# Changing an antibody against a Vibrio DUF3283 family protein

The target is a DUF3283 family protein from Vibrio, possibly just one domain of it: MSINLSTLPAKDKNKIELDKQASFLVWKLREAKASPEEITRSADKIQDPDERSMFLESIAKYKRIMGLG

The starting binder is an antibody Fv: VH: QVQLVQSGAEVKKPGSSVKVSCKASGYGANIPVINWVRQAPGQGLEWMGRIFPLLGFIDYNGKFKGRVTITADKSTSTAYMELSSLRSEDTAVYYCAREGRGGNTILYWGQGTLVTVSS VL: DIVMTQTPLSLPVTPGEPASISCRSSKSLLKTNGKYALYWYLQKPGQSPQLLIYQASNRASGVPDRFSGSGSGTDFTLKISRVEAEDVGVYYCAQTFDLPFTFGGGTKVEIK

In silico complex, binder last:
């Protein structure tokens, strides 16, 4: 069963997209394809404080999952 | 069970620095986002910034940029706010306050730390 | 920065009577999730602020039902249906829609 992103409310699509961005960035960090400063730059671009918090929470989650602490 | 305990009152001279601590107990490894808010005597509330302790990411109020340093020590579950180049108008009660999970709700405040700046 | 304007600055009330406090923001506080990033705090004399109302209209845990919040867009109201002696203090509205987070100037509620 798959979720069609085009039918989700805007708030749910944004949360999913932020989670995907966080997962990808953490993967790059693990593979040494990005530096920790990219977390800061990415978070700084997110002007909405709620979305910034969601992104950072996802970063912390994926760091745990991928063994980066 | 969840507590925010701040360091004790301080008296400082102009031009010096102060570092206020805020220990978050009862959270284990999931230390919450900690905000810093100050209140000058008889005045309102002023947000100084916040830290995401697990990542070390900090949002500063630009008004304080250059004078405020917010840090955290994950191993002791303690957040810190340091204010440099103190002036008499920095005399205030400094609060730490935690956010609720998943957002910006400033939910629970520490007891406050009085910093008095006098010559 | 979002400017938060509270009125009145001082609100003397008779116990048992209603009180109403207005908070106006310089920008709409409506988030994409349909909630308002607007909060009310009470600071009783000698105490830390305590949360009363979150997201414009929801009472925080342990807050008596005589407190209610309402409003939309840029205009918000805190109402106390029957003021009690323990309600004395300074009330602050706050926004978390944009950084920096900002507070209203406060409304001092006191018993006459």
């Amino acid at each position: 069963m798959s979720i069609n992103l085009s039918t989700l409310p805007a708030k749910d699509k944004n949360k999913i997209e932020l989670d995907k961005q966080a997962s990808f960035l953490v993967w790059k960090l693990r593979e040494a394809k990005a530096s920790p400063e990219e977390i800061t730059r990415s978070a700084d671009k997110i002007q909405d404080p709620d979305e910034r918090s969601m992104f950072l929470e996802s970063i912390a989650k994926y760091k745990r999952i991928m063994g980066l602490g | 069970q969840v507590q925010l305990v701040q360091s004790g009152a301080e008296v400082k001279k102009p031009g010096s620095s102060v570092k206020v601590s805020c220990k978050a107990s009862g959270y284990g490894a999931n230390i919450p986002v900690i905000n810093w808010v100050r209140q000058a005597p008889g005045q309102g509330l002023e947000w100084m910034g916040r830290i995401f302790p697990l990542l070390g990411f900090i949002d500063y109020n630009g008004k304080f940029k250059g004078r405020v340093t917010i840090t955290a020590d994950k191993s002791t579950s303690t957040a810190y706010m340091e204010l440099s180049s103190l002036r008499s108008e920095d005399t205030a009660v400094y609060y730490c306050a935690r956010e609720g999970r998943g957002g910006n709700t400033i939910l629970y405040w520490g007891q406050g730390t009085l910093v008095t700046v006098s010559s | 920065d979002i400017v938060m304007t509270q009125t009145p600055l001082s609100l003397p009330v008779t116990p048992g009577e209603p009180a109403s406090i207005s908070c106006r923001s310089s920008k709409s506080l409506l988030k994409t999730n349909g909630k308002y990033a607007l909060y009310w705090y009470l600071q009783k004399p000698g105490q830390s602020p305590q949360l009363l109302i979150y997201q414009a209209s929801n009472r925080a845990s342990g807050v008596p039902d005589r407190f209610s919040g309402s409003g939309s867009g840029t205009d918000f109201t805190l109402k106390i249906s029957r003021v009690e002696a323990e309600d004395v203090g300074v009330y602050y509205c706050a926004q978390t829609f944009d950084l920096p987070f900002t507070f209203g100037g406060g409304t001092k509620v006191e018993i006459k």

HC and LC mark residues of the antibody's heavy and light chains, each numbered sequentially; unmarked residues are the target's. All structures and binding outcomes here are predictions, with no affinity measurements behind them.

The site is mostly helical. In CDR-H2, HC F52 rests on S53 and L56, HC L55 covers L56, I59 and A60, and HC F57 lies across T40, A43, D44, R52 and L56. Salt bridges join HC D59 to R52 and LC K31 to D50. HC N104 hydrogen-bonds to D50 and S53 and meets P49, as do LC L99 and LC F101, while LC N33 reaches K11.

Each round changes the reference, the best design so far, and is compared with it.

## Round 1: LC F97M

What does methionine do in place of this CDR-L3 phenylalanine? Computed binding stays about level. Both side chains only graze P49, so the ring probably contributes little to the interface. The reference keeps LC F97.

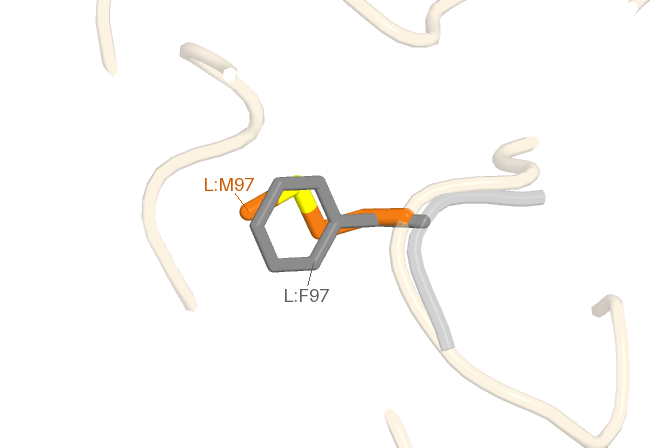
LC F97M, with no target residue near enough to draw; close-ups show old side chains in gray, new ones in orange and target residues in blue. These views use one predicted model apiece and draw its polar contacts as dashes; the description keeps to bonds found in a majority of the models.

## Round 2: HC F57P

How does proline fare at this CDR-H2 position? The predicted effect is strongly negative. The phenylalanine spans five target residues, from T40 to L56, and without it the complex cannot be modelled reliably. Proline is probably too short to cover that surface and may also distort the loop. The change is dropped.

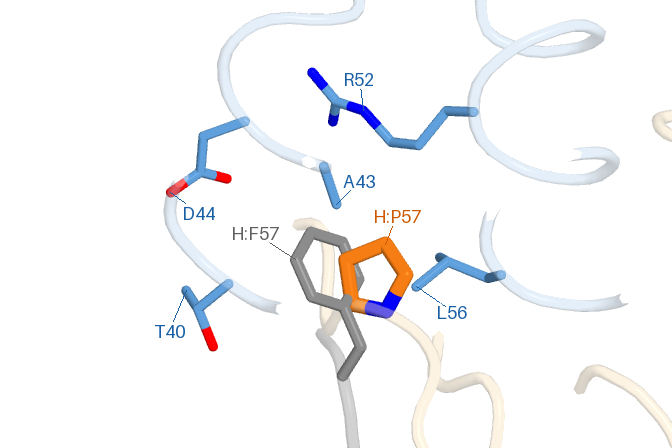
HC F57P, overlaid on the earlier pose, with T40, A43, D44, R52 and L56.

## Round 3: LC F101M

What happens with methionine at position 101 of CDR-L3? Computed binding goes up sharply, and the variant becomes the reference.

The old ring rests on P49, whereas methionine makes no lasting target contact. Elsewhere, HC L54 now meets A60, HC E99 hydrogen-bonds to S53, and HC R50 approaches the like-charged R52. HC F57 leaves D44, and HC N104 loses its P49 contact and its hydrogen bond to D50. The benefit therefore looks indirect: a flexible side chain may let the loops settle differently.

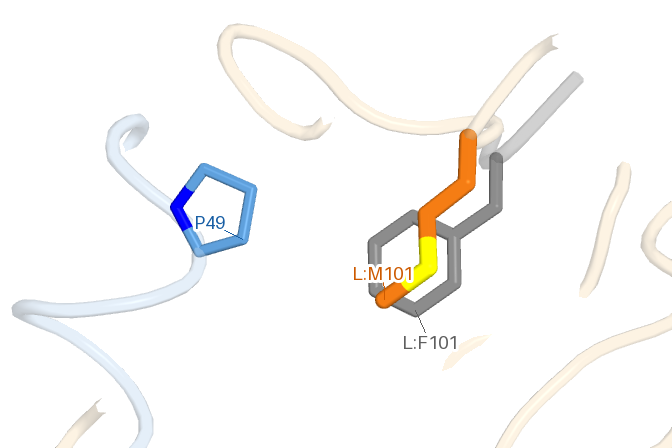
LC F101M beside P49.

## Round 4: HC G103N

What follows when this CDR-H3 glycine becomes asparagine? Computed binding goes down steeply. The glycine backbone hydrogen-bonds to E57, and the variant has no dependable binding pose. A side chain may crowd this close approach or disfavor a bend that glycine adopts easily. The reference stands.

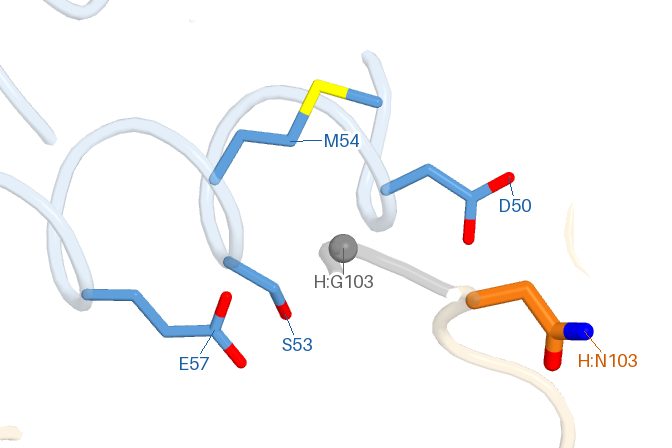
HC G103N on the earlier pose, near D50, S53, M54 and E57.

## Round 5: HC G103L

And with leucine at the same position? The predicted effect is again strongly negative. The placement is too uncertain to tell what becomes of the bond to E57. Since polar and nonpolar replacements fare alike, space or backbone shape is the likelier constraint. Glycine stays.

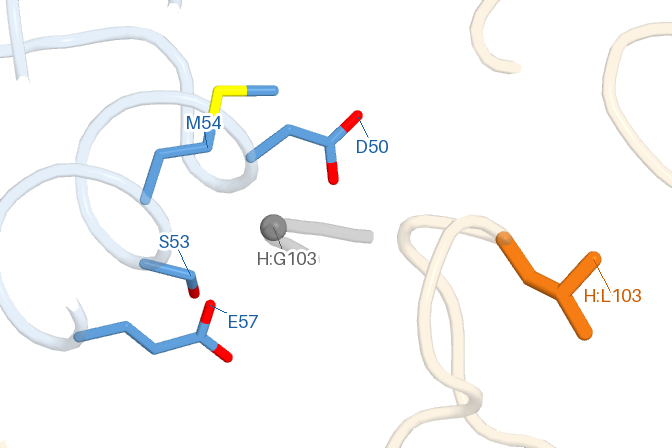
HC G103L on the earlier pose, near D50, S53, M54 and E57.

## Round 6: LC N33D + LC D98W

How does aspartate in CDR-L1 combine with tryptophan in CDR-L3? Together they send computed binding far down. In the reference, LC N33 lies against K11 and LC D98 skims P49. Aspartate could in principle pair with the lysine, but no trustworthy pose emerges to show this. The loss cannot be assigned to either change, and neither is kept.

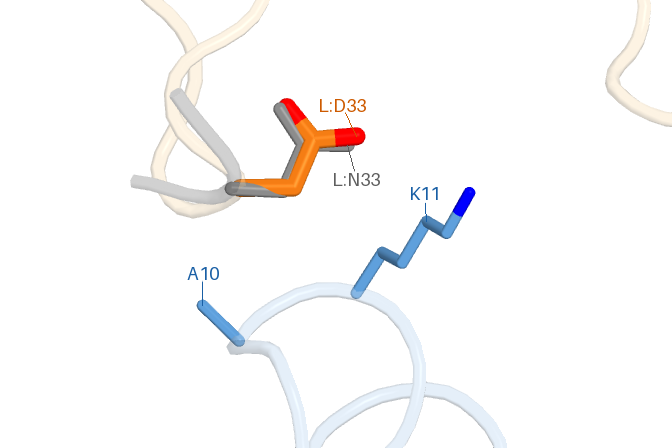
LC N33D on the earlier pose, beside A10 and K11.

## Round 7: LC D98F

What does phenylalanine do at LC 98? A large negative effect is predicted. The aspartate hardly reaches P49, yet replacing it leaves the antibody's placement uncertain, so lost contacts explain little. A bulky aromatic group may suit this spot poorly, which would also fit round 6. The reference is unchanged.

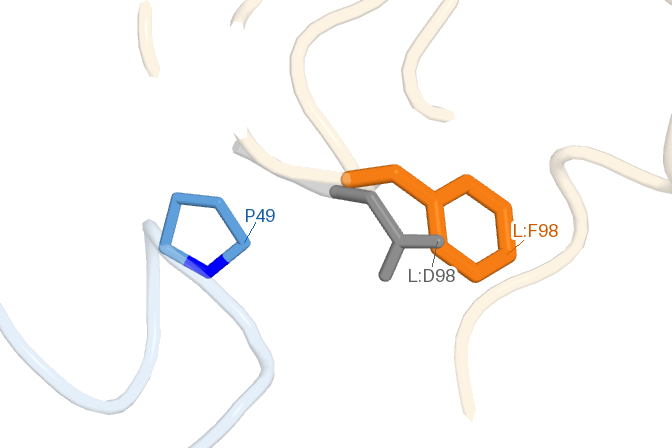
LC D98F on the earlier pose, beside P49.

## Round 8: HC F52L + HC G103R

What comes of leucine in CDR-H2 with arginine in CDR-H3? Computed binding goes down heavily. The pair removes the ring over S53 and L56 and the glycine bonded to E57, and no reliable pose results. Given rounds 4 and 5, losing glycine could be enough, so the cost of HC F52L is unknown. Both are discarded.

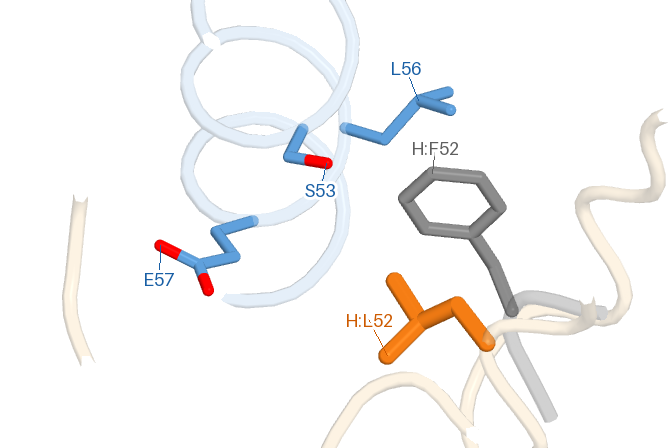
HC F52L on the earlier pose, with S53, L56 and E57.

## Round 9: LC T32S + LC F97Y

What if CDR-L1 loses a methyl group and CDR-L3 gains a hydroxyl? The predicted effect is neutral. Before and after, LC 32 brushes A10, N14 and E51, and LC 97 brushes Q47, D48 and P49. HC F57 regains contact with D44, to no evident benefit. These peripheral positions seem to tolerate similar side chains, and the reference stays.

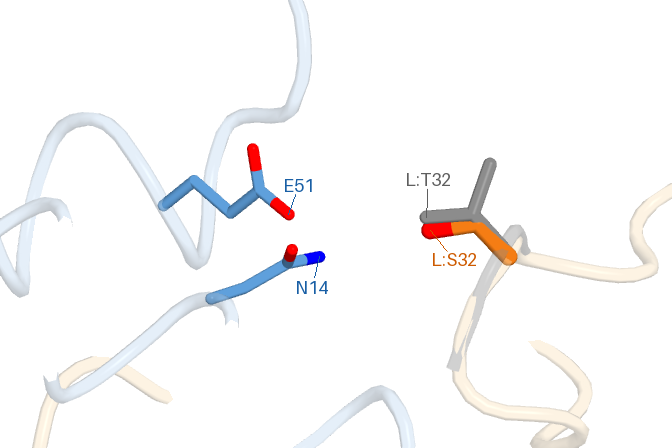
LC T32S near N14 and E51.

## Round 10: HC T105P

How does proline fare in CDR-H3? Computed binding goes down. The threonine touches P49 and D50 and hydrogen-bonds to D50 through both side chain and backbone. Proline, which has neither a hydroxyl nor a backbone NH, only rests against D50. Those losses, perhaps with a stiffer loop, may explain the decline. Threonine is retained.

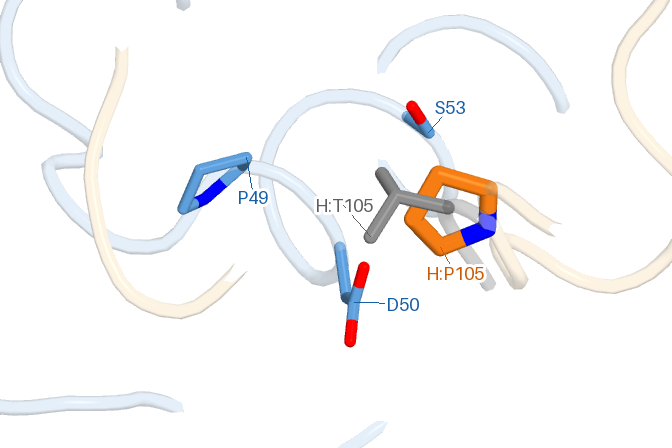
HC T105P with P49, D50 and S53.

## Round 11: HC R50K + HC F52V

What do lysine and valine do together in CDR-H2? Their predicted effect is strongly negative, with no dependable pose. Despite lying near the positive R52, HC R50 hydrogen-bonds to S53 and the P49 backbone, while HC F52 covers S53 and L56. Lysine offers fewer hydrogen-bond donors and valine less surface, so either could be responsible. Neither is carried forward.

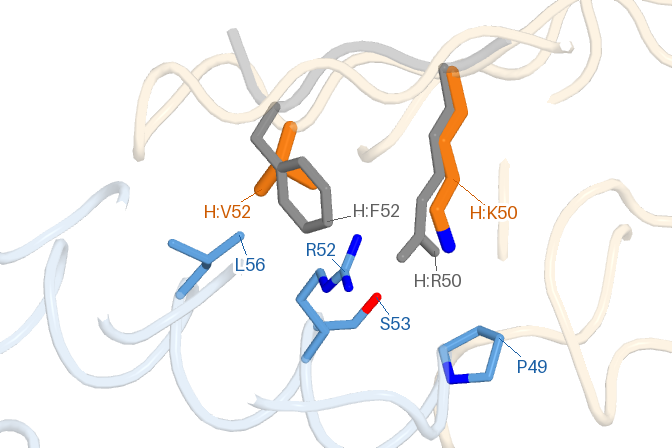
HC R50K + HC F52V on the earlier pose, with P49, R52, S53 and L56.

## Round 12: LC T96F + LC D98R

How does CDR-L3 respond to phenylalanine plus arginine? Computed binding goes up, and both changes enter the reference.

The old residues only graze the target. Now LC F96 sits against P49, LC R98 reaches Q47, and HC R50 also packs against P49. HC T105 gives up its P49 contact and both hydrogen bonds to D50, so those bonds are not indispensable. An aromatic ring suits proline's nonpolar face, and arginine may suit the acidic neighborhood of D48 and D50, but the credit belongs to the pair.

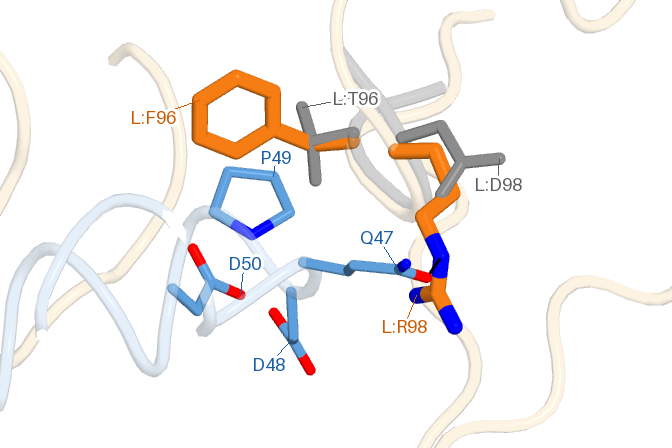
LC T96F + LC D98R with Q47, D48, P49 and D50.

## Round 13: HC F57Y

What does a hydroxyl on this CDR-H2 ring do? The predicted effect is positive. Tyrosine keeps the contacts with T40, A43, R52 and L56 and adds hydrogen bonds to D44 and R52. It appears to match a patch that offers both packing surface and charged partners. This variant is the new reference.

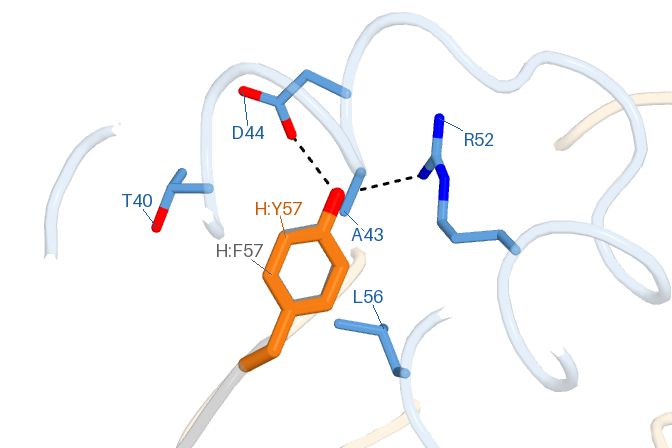
HC F57Y among T40, A43, D44, R52 and L56.

## Round 14: HC Y57W

What about tryptophan there? Computed binding goes down sharply, and the pose becomes unreliable. Tryptophan lacks the hydroxyl that can bond to D44 and R52, but so does the better-tolerated phenylalanine, which suggests that the double ring also fits poorly. Tyrosine stays.

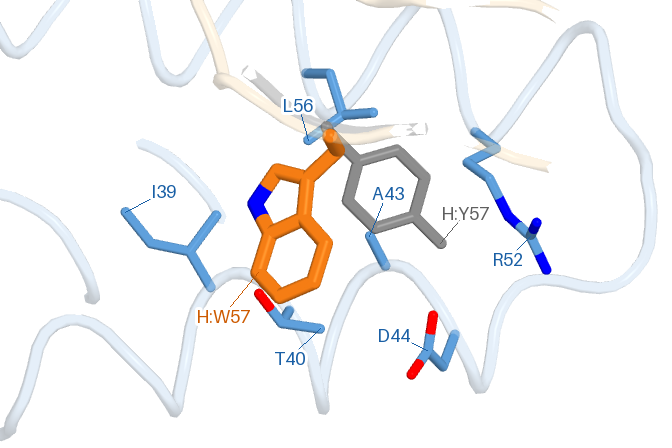
HC Y57W on the earlier pose, among I39, T40, A43, D44, R52 and L56.

## Round 15: HC Y57F + LC R98D

What happens when these two positions return to their starting residues? The predicted effect is large and negative. HC F57 keeps its packing but loses both hydrogen bonds, and LC D98 skims P49 instead of reaching Q47. Round 13 supports a cost for losing tyrosine; arginine's share is not isolated. The reference keeps both.

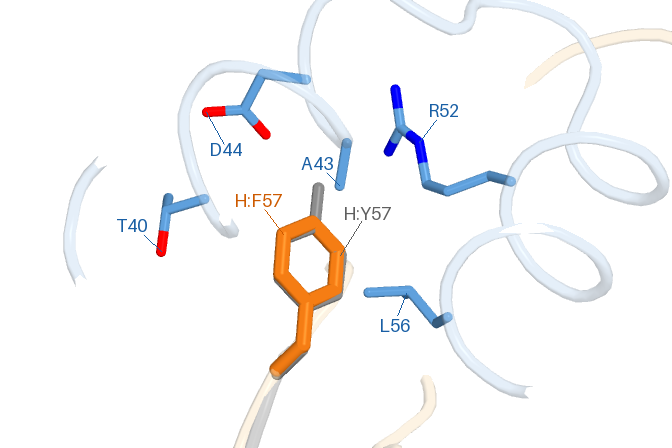
HC Y57F among T40, A43, D44, R52 and L56.

## Round 16: LC F96Y

What does a hydroxyl do on this CDR-L3 ring? Computed binding is essentially unchanged. Phenylalanine lies against P49 and D50, tyrosine against P49 alone, and HC T105 recovers its two hydrogen bonds to D50. The shared ring on P49 may be what matters. LC F96 remains in the reference.

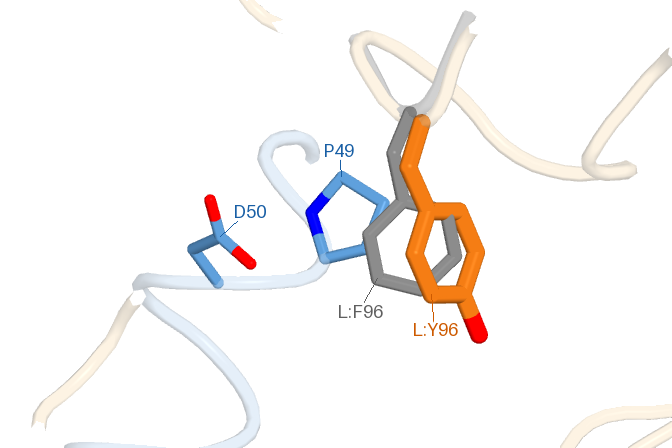
LC F96Y beside P49 and D50.

## Round 17: HC L55F

How does phenylalanine compare with this CDR-H2 leucine? Computed binding goes down by a wide margin. Both touch L56, I59 and A60, and HC Y57 even gains a hydrogen bond to the D44 backbone, so the contacts do not explain the loss. The flat ring may fit the helix less well. Leucine is kept.

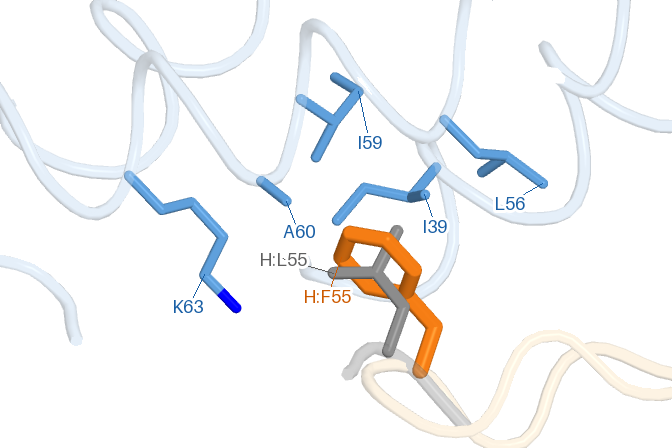
HC L55F with I39, L56, I59, A60 and K63.

## The resulting design

The best design is the reference from round 13, carrying HC F57Y + LC T96F + LC D98R + LC F101M: VH: QVQLVQSGAEVKKPGSSVKVSCKASGYGANIPVINWVRQAPGQGLEWMGRIFPLLGYIDYNGKFKGRVTITADKSTSTAYMELSSLRSEDTAVYYCAREGRGGNTILYWGQGTLVTVSS VL: DIVMTQTPLSLPVTPGEPASISCRSSKSLLKTNGKYALYWYLQKPGQSPQLLIYQASNRASGVPDRFSGSGSGTDFTLKISRVEAEDVGVYYCAQFFRLPMTFGGGTKVEIK

Its computed binding is far above that of the start, and its interface is modelled with confidence.

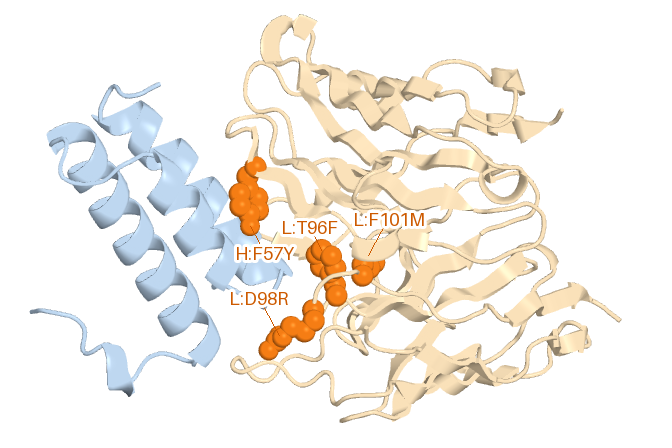
The final complex, with the target in pale blue, the binder in pale orange and side chains that differ from the start as orange spheres.

## What this target wants from a binder

The predictions favor nonpolar cover for L56, I59 and A60, supplied by HC F52, HC L54 and HC L55. At HC 57 they prefer tyrosine, which packs and also hydrogen-bonds to D44 and R52. Around Q47 and P49 they favor an aromatic ring at LC 96 together with arginine at LC 98, alongside LC L99. Methionine is preferred to phenylalanine at LC 101, apparently for indirect reasons.

Polar partners complete the modelled interface, though none is tested alone. HC D59 pairs with R52, and LC K31 with D48 and D50. HC R50 and HC E99 hydrogen-bond to S53, and the HC G102 backbone to E57.

The predictions argue against replacing HC G103, and against proline at HC 57 or HC 105, tryptophan at HC 57, and phenylalanine at HC 55 or LC 98. Changes to HC R50 and HC F52 also warrant caution, although they are tried only in pairs. The peripheral LC 32 and LC 97 tolerate the changes tried, with no predicted gain.